# Mutations in a minibinder designed against cyclic pyranopterin monophosphate synthase

The target is cyclic pyranopterin monophosphate synthase, an enzyme of molybdenum cofactor biosynthesis.

Target sequence: MEFTHLNESGRARMVDVGGKDDTNREATARACIKMNRETISMIRDGQMKKGDVLSVAQVGGIMGAKRTSDIIPMCHNIFISGVDIEFKLHEEEIEISAVAKTRGKTGIEMEALTAVSVAALTIYDMCKAVDKGMVISDIMLIKKTGGKSGDYERESI

The site spans a helical face (including Val56, Gln58, Val59, Ile62, Met63 and Lys66), neighboring strands (Asn24, Ser81 to Asp84, Lys101 and Arg103) and loop residues such as Lys50 and Phe79. The binder has 86 residues and meets this surface mainly through its first helix.

Starting binder: NEEKEKMREILEFADNIVYNILTALRDKRDDAKYAHVMMKYYGDPNSEKDRAIIRFLEGLIKFLKFQIRFYERLLEFIQRKLAELQ

Backbone model:
């Protein structure tokens, strides 16, 4: 519990800045990784030598989100309530989506963006032996809620 | 108004407790998933011990997911009641 001193009349005031001023904050980020149709099939069928590509990428993305303040110099350490990562396989790409949640005074969009970025890098690492031309693209914020400056939602596409 | 404010305070306290439980459960789930990935990649598939650890982690992950779902529903209930007091 921290004190906030406001003294127009010469009296100290005690303000609980903990849970009372915090908001529920949520951010959704997206990324894509493009790859050969054959690579997609190998991932779908569980034929990668290093194991289940999407399970490993999920773990990697969650680790990335939790370490965002260690990697992005101006990001503060944030208490993360949860990070969930999902994948959608298309013919020649994997769509990566991350939802990050916190309760606090600081937005969580950088953690969501880091999650999809590291998940994409993890997919790249696991598949690079069989697909040399993969492209990671479209790392973007999709939606953010709970901030005092208002919500954000990216228009379609 | 006094009763409404007391109810709000009780619900806010409950919300904080359940939120902290959820956060801890999610952290444990994430740790179990990490250990599971590591055992699947680095473990010896011919080791009965390693196979048992993998099965244990799979069960633990399922159990933690069930617990998370329960507390998410409880948190939603508390938050609905808080919204009704607005």
């Amino acid at each position: 519990m921290e004190f906030t001193h406001l003294n127009e009349s010469g009296r100290a005031r005690m303000v609980d800045v903990g849970g009372k001023d915090d908001t529920n904050r949520e951010a959704t980020a997206r990324a894509c990784i493009k790859m050969n149709r054959e690579t997609i099939s190998m991932i779908r069928d569980g034929q990668m030598k290093k194991g289940d590509v999407l399970s490993v990428a999920q773990v990697g993305g969650i680790m990335g989100a939790k370490r965002t303040s260690d990697i992005i110099p101006m990001c503060h350490n944030i208490f993360i309530s949860g990070v969930d990562i999902e994948f959608k396989l298309h013919e020649e790409e994997i769509e990566i989506s991350a939802v990050a949640k916190t309760r606090g005074k600081t937005g969580i969009e950088m953690e969501a963006l880091t999650a999809v970025s590291v998940a994409a890098l993890t997919i790249y690492d696991m598949c690079k032996a069989v697909d040399k031309g993969m492209v990671i693209s479209d790392i973007m914020l999709i939606k953010k809620t709970g901030g005092k400056s208002g919500d954000y939602e990216r228009e379609s596409i | 108004n006094e009763e409404k404010e007391k109810m709000r305070e009780i619900l806010e306290f409950a919300d904080n407790i359940v939120y902290n439980i959820l956060t801890a459960l999610r952290d444990k789930r994430d740790d179990a998933k990490y250990a599971h990935v590591m055992m699947k990649y680095y473990g010896d598939p011919n080791s009965e011990k390693d196979r048992a650890i993998i099965r244990f982690l799979e069960g633990l992950i399922k159990f933690l997911k069930f617990q998370i779902r329960f507390y998410e529903r409880l948190l939603e209930f508390i938050q609905r009641k808080l919204a009704e007091l607005q």

All structures and binding outcomes described here are computed, not measured. Each round tests one binder mutation against the template, the best design so far.

## Round 1: D30E

With D30E, in the first helix, the binder is predicted to bind much worse. Its Asp30 rests against target Ile62 and forms a salt bridge with Lys66, whereas the glutamate variant cannot be placed reliably on the target. Because the charge is preserved, the extra methylene is the likely problem, suggesting a close fit at this position. The template keeps Asp30.

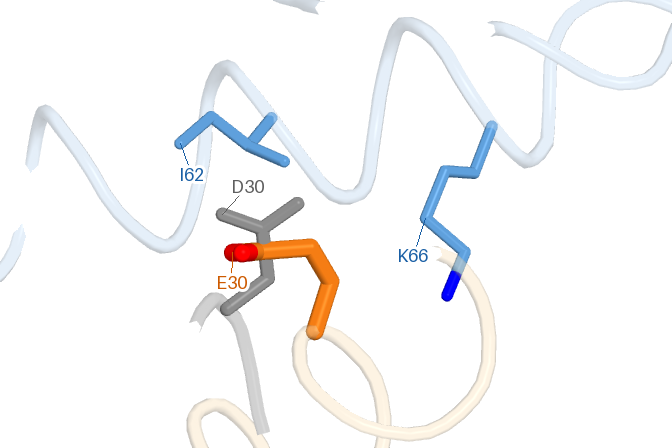
D30E beside target Ile62 and Lys66, with the old side chain in gray, the new one in orange and target residues in blue. In every panel, a dashed line is a polar contact in that particular model; the discussion ignores those that don't recur across predictions.

## Round 2: R26Y

R26Y, one helical turn earlier, leaves predicted binding essentially unchanged. Binder Arg26 hydrogen-bonds to the backbone and side chain of target Ser81, but also lies near the positive charge of Lys101. Tyrosine gives up those bonds and lies against target Gly82. New packing and relief from repulsion may offset the loss. The mutation is not retained.

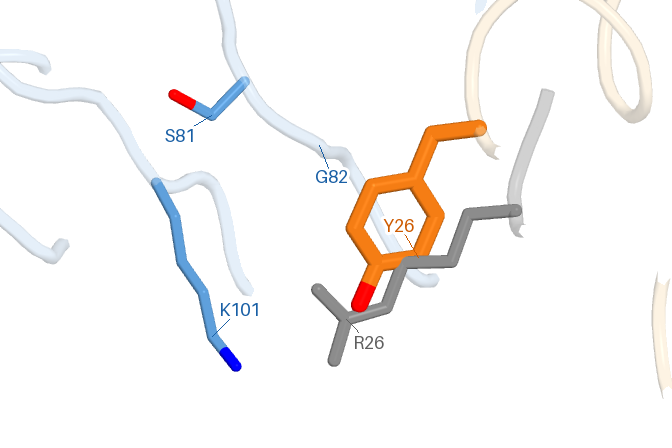
R26Y with target Ser81, Gly82 and Lys101.

## Round 3: R26L

Predicted affinity also stays about level with R26L. Leucine cannot reproduce the arginine's hydrogen bonds and only grazes target Ser81 and Gly82. Since so little contact suffices, Arg26 probably makes a small net contribution, perhaps because its proximity to target Lys101 cancels the benefit of its bonds. The template stays the same.

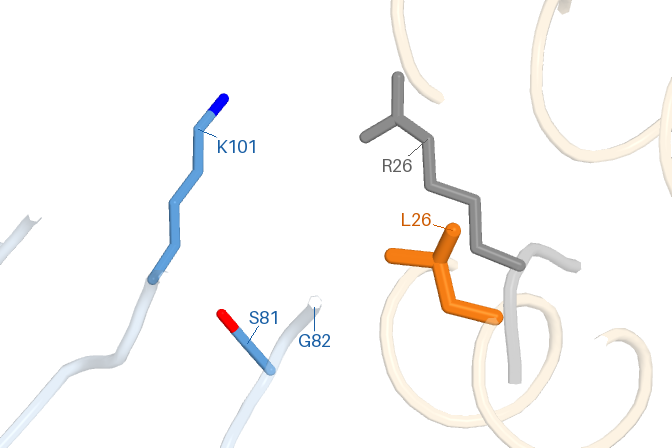
R26L near target Ser81, Gly82 and Lys101.

## Round 4: L75F

The L75F variant, altered in the second helix, is predicted to bind better. Binder Leu75 has only marginal contact with target Arg103, and phenylalanine lightly touches both Arg103 and Asn24. Elsewhere, binder Gln79 gains a hydrogen bond to Asn24. The larger ring may help position this part of the helix, as its own contacts seem too slight to explain the gain. L75F enters the template.

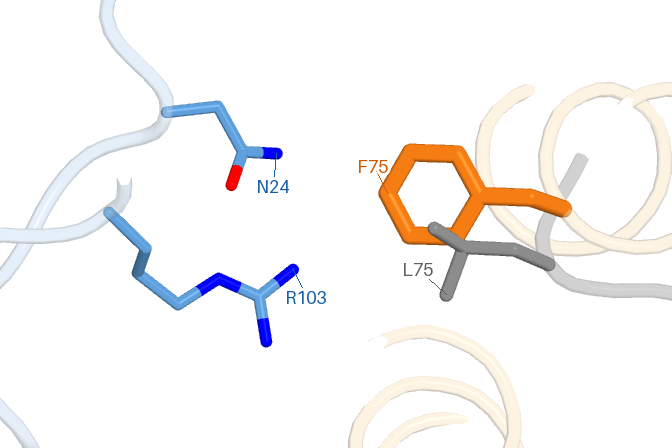
L75F alongside target Asn24 and Arg103.

## Round 5: Y19R

Predicted affinity falls sharply with Y19R, in the first helix. Binder Tyr19 lies against target Ser81 and Arg103 and hydrogen-bonds to the Arg103 backbone. With arginine, the model finds no dependable binding arrangement. Replacing a flat ring with a flexible, positive side chain beside Arg103 plausibly costs packing and adds repulsion. The mutation is dropped.

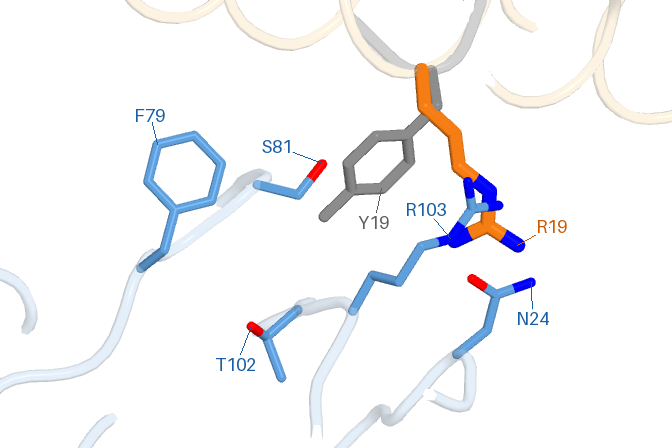
Y19R, with the variant overlaid on the earlier design's pose, among target Asn24, Phe79, Ser81, Thr102 and Arg103.

## Round 6: D30L

Under D30L, predicted binding is greatly reduced. Leucine might seem suited to target Ile62, but it cannot replace the aspartate's salt bridge with Lys66, and the complex has no well-defined pose. Together with D30E, this suggests that the position needs both a negative charge and a short side chain. Asp30 remains.

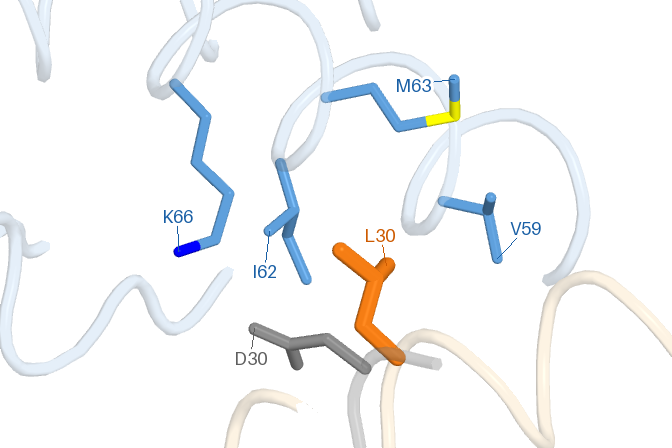
D30L with target Val59, Ile62, Met63 and Lys66.

## Round 7: F75D

F75D yields a binder that is predicted to bind worse. The ring's light contacts with target Asn24 and Arg103 disappear, and aspartate makes no lasting contact despite the positive arginine nearby. Binder Gln79 loses its hydrogen bond to Asn24, and binder Thr23 and Arg26 lose theirs to the Ser81 side chain, although binder Arg29 gains one to the backbone of target Val83. These scattered changes suggest that hydrophobic bulk at position 75 supports the wider interface. The template keeps Phe75.

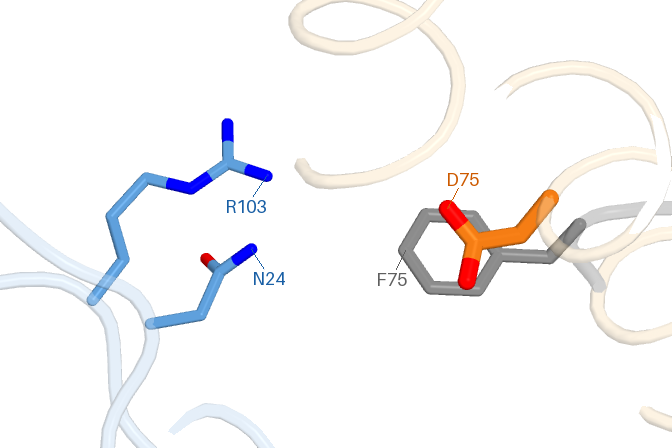
F75D beside target Asn24 and Arg103.

## Round 8: K33R

K33R, further along the first helix, makes no appreciable difference to predicted affinity. Binder Lys33 hydrogen-bonds to target Gln58, and arginine keeps that bond while also lying against the glutamine. The two long, positive side chains appear interchangeable here, and the mutation is not adopted.

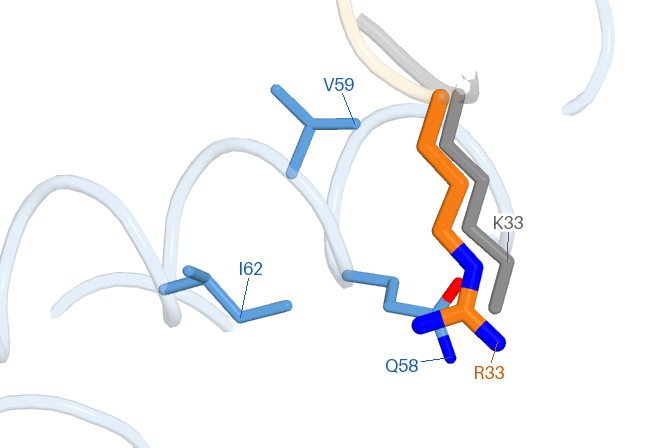
K33R near target Gln58, Val59 and Ile62.

## Round 9: Y19N

Predicted binding is reduced by Y19N. Asparagine still leans on target Arg103, but lacks the tyrosine's packing against Ser81 and its bond to the Arg103 backbone. Binder Thr23 and Arg26 also lose hydrogen bonds to Ser81. A small polar side chain probably fills too little of the space to hold its neighbors in place. The template is unaltered.

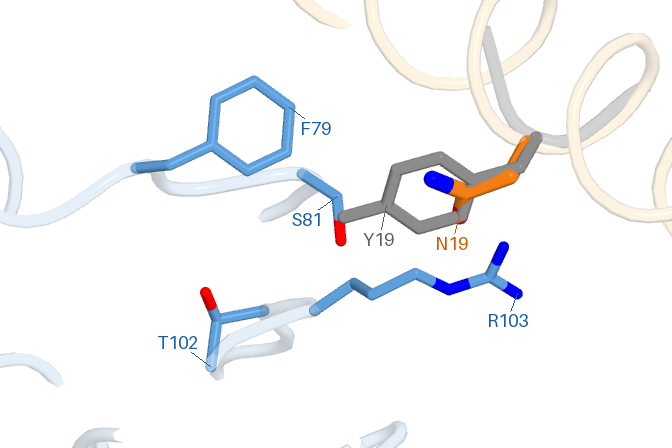
Y19N with target Phe79, Ser81, Thr102 and Arg103.

## Round 10: R29H

With R29H, in the first helix, predicted affinity falls. Binder Arg29 forms a salt bridge with target Asp84, whereas histidine makes no persistent contact with the target. Being shorter and mostly uncharged, it likely lacks both the reach and the attraction required. A new hydrogen bond between binder Tyr41 and target Lys50 does not compensate, and Arg29 stays.

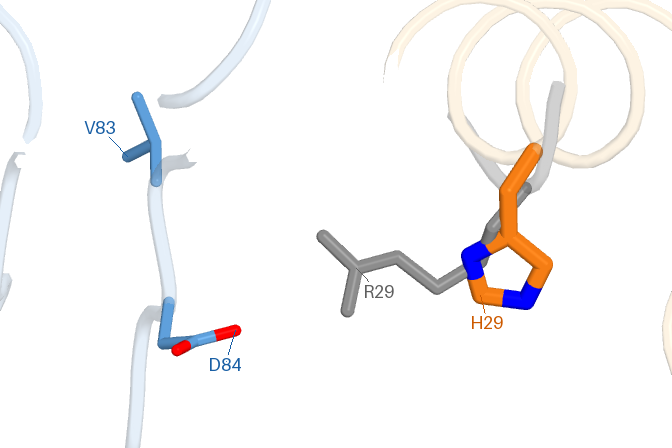
R29H beside target Val83 and Asp84.

## Round 11: Y19F

Predicted binding is improved by Y19F. Removing the hydroxyl eliminates the hydrogen bond to the backbone of target Arg103, but the ring still rests on Ser81 and Arg103 and now also meets target Phe79. Alongside the arginine and asparagine results, this suggests that aromatic packing matters more here than hydrogen bonding. Without a hydroxyl to accommodate, the ring may settle more snugly. Y19F joins L75F in the template.

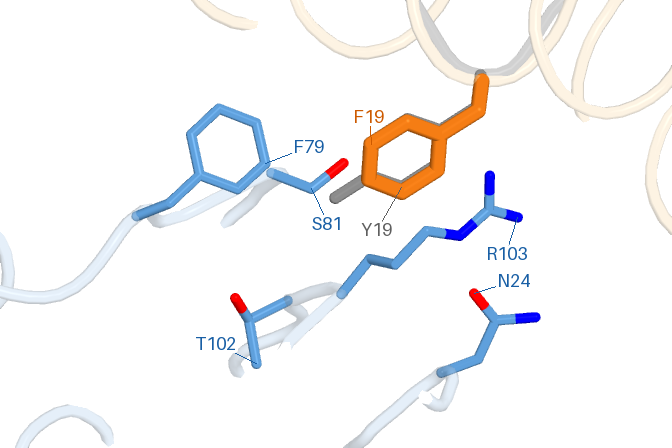
Y19F among target Asn24, Phe79, Ser81, Thr102 and Arg103.

## Round 12: D15M

The D15M variant, changed one turn before Phe19, is predicted to bind far worse. Binder Asp15 forms a salt bridge with target Arg103, while the uncharged methionine only brushes Arg103 and Asn24. Binder Gln79 loses its bond to Asn24, and the distant binder Val37 loses contact with target Ser55. The ion pair may therefore help set the placement of the whole helix. Asp15 is kept.

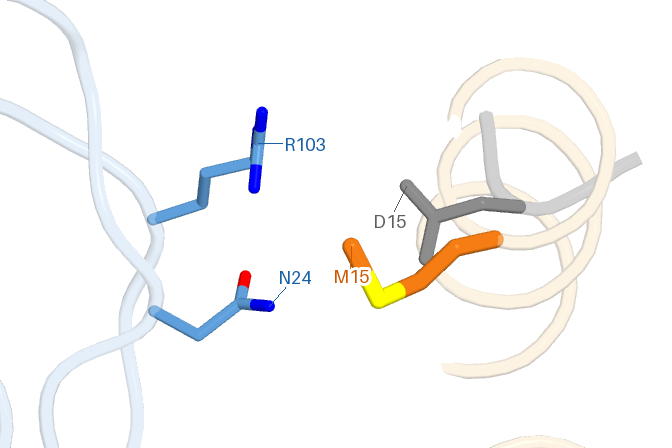
D15M with target Asn24 and Arg103.

## Round 13: T23R

T23R, one turn after Phe19, lowers predicted affinity. In the template, Thr23 sits against target Phe79 and hydrogen-bonds to Ser81. Arginine contacts both residues but makes no such bond, and binder Arg26 also loses its bond to the Ser81 side chain. The compact threonine seems to offer a hydroxyl at the right distance, where a long side chain may crowd the site. The mutation is not carried forward.

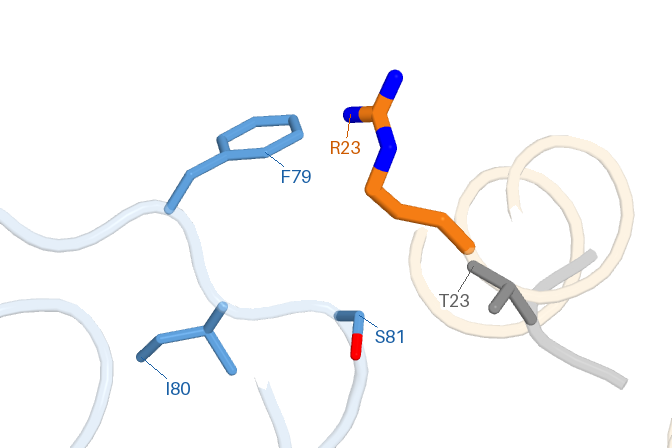
T23R near target Phe79, Ile80 and Ser81.

## Round 14: D15E

With D15E, the binder is predicted to bind worse. Glutamate preserves the salt bridge with target Arg103, yet binder Gln79 again loses its hydrogen bond to target Asn24. The predicted loss is smaller than with methionine, which suggests that charge matters and that aspartate's shorter reach gives the better geometry. The template retains Asp15.

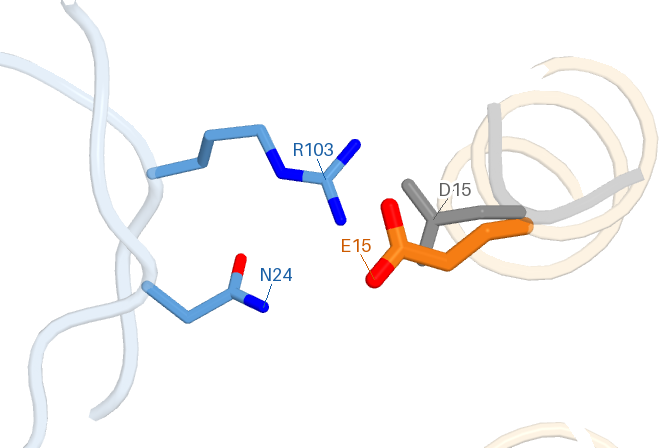
D15E alongside target Asn24 and Arg103.

## Round 15: K33L

Predicted affinity rises with K33L. The lysine's hydrogen bond to target Gln58 is lost, and leucine makes only glancing contacts with Gln58, Val59 and Ile62. These contacts do not fully explain the gain. Leucine favors helices and may suit this partly nonpolar patch better than lysine or arginine, while an exposed hydrogen bond is often worth little in competition with water. K33L is added to the template.

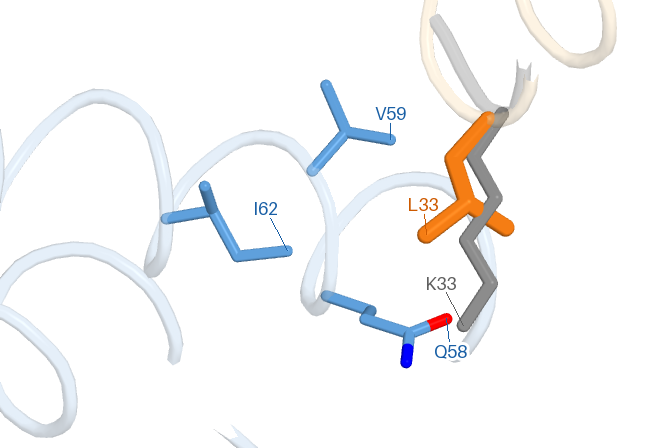
K33L with target Gln58, Val59 and Ile62.

## Round 16: R29E

R29E causes a large fall in predicted affinity. In this template, Arg29 both pairs with target Asp84 and hydrogen-bonds to the Val83 backbone, whereas glutamate holds no stable contact. Reversing the charge probably turns attraction to Asp84 into repulsion, consistent with a heavier predicted penalty than for histidine. Arg29 remains.

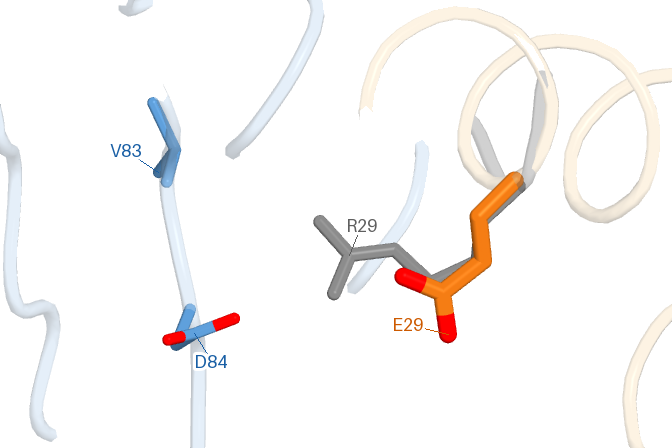
R29E near target Val83 and Asp84.

## Round 17: R26P

Predicted binding is severely reduced with R26P. The arginine that hydrogen-bonds to target Ser81 is gone, and no trustworthy model of the complex emerges. Tyrosine and leucine forgo those bonds without a predicted penalty, so the likelier cause is proline itself, which lacks a backbone amide hydrogen and can distort the main binding helix. The mutation is discarded.

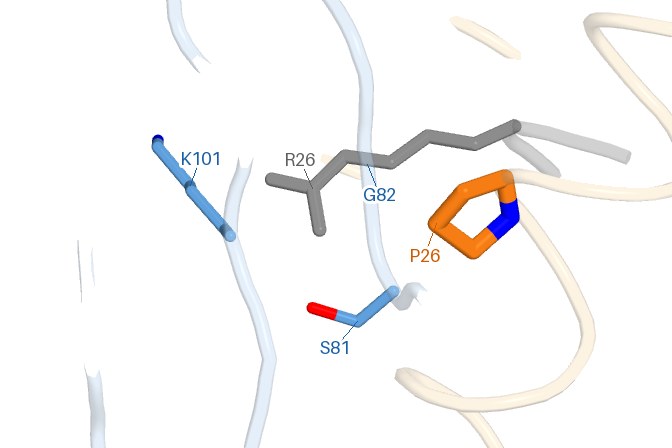
R26P with target Ser81, Gly82 and Lys101.

## Final design

The best design is the template from round 15, carrying Y19F, K33L and L75F. It is predicted to bind far better than the starting binder, and its interface is modelled with confidence.

Final binder: NEEKEKMREILEFADNIVFNILTALRDKRDDALYAHVMMKYYGDPNSEKDRAIIRFLEGLIKFLKFQIRFYERLFEFIQRKLAELQ

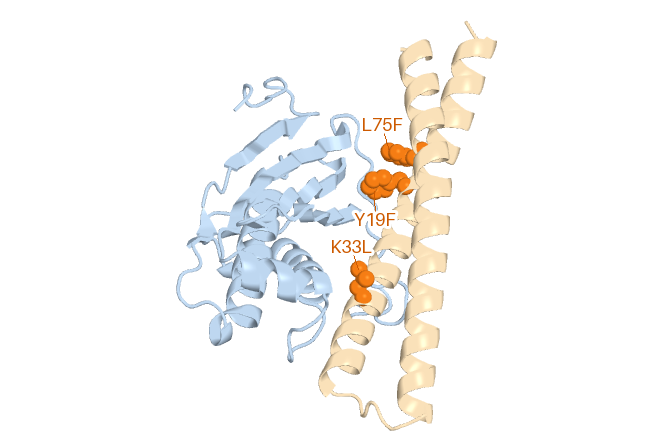
The whole final complex, with the target in pale blue, the binder in pale orange and side chains that differ from the start as orange spheres.

## What the target wants from a binder

The predictions favor an unbroken helix with precisely placed charges: binder Asp15 for target Arg103, Arg29 for Asp84 and Asp30 for Lys66. Both acidic positions prefer aspartate even over glutamate. Among these anchors, the favored residues are phenylalanine at binder position 19, against target Phe79, Ser81 and Arg103, and a compact hydrogen-bonding threonine at position 23, beside Ser81.

At the margins, the predictions favor hydrophobic side chains, with leucine at binder position 33 and phenylalanine at 75, although neither makes much direct contact. Position 26 tolerates arginine, tyrosine or leucine. Binder Asp27 also pairs with target Lys66, and binder Tyr34, Val37 and Tyr41 cover the target's helical face and Lys50, but their importance is untested.

The changes to avoid, according to the predictions, are removing or reversing the anchoring charges, lengthening either anchoring aspartate, replacing the ring at 19 or 75 with a small polar or charged residue, placing arginine at 19 or 23, and introducing proline into the middle of the binding helix.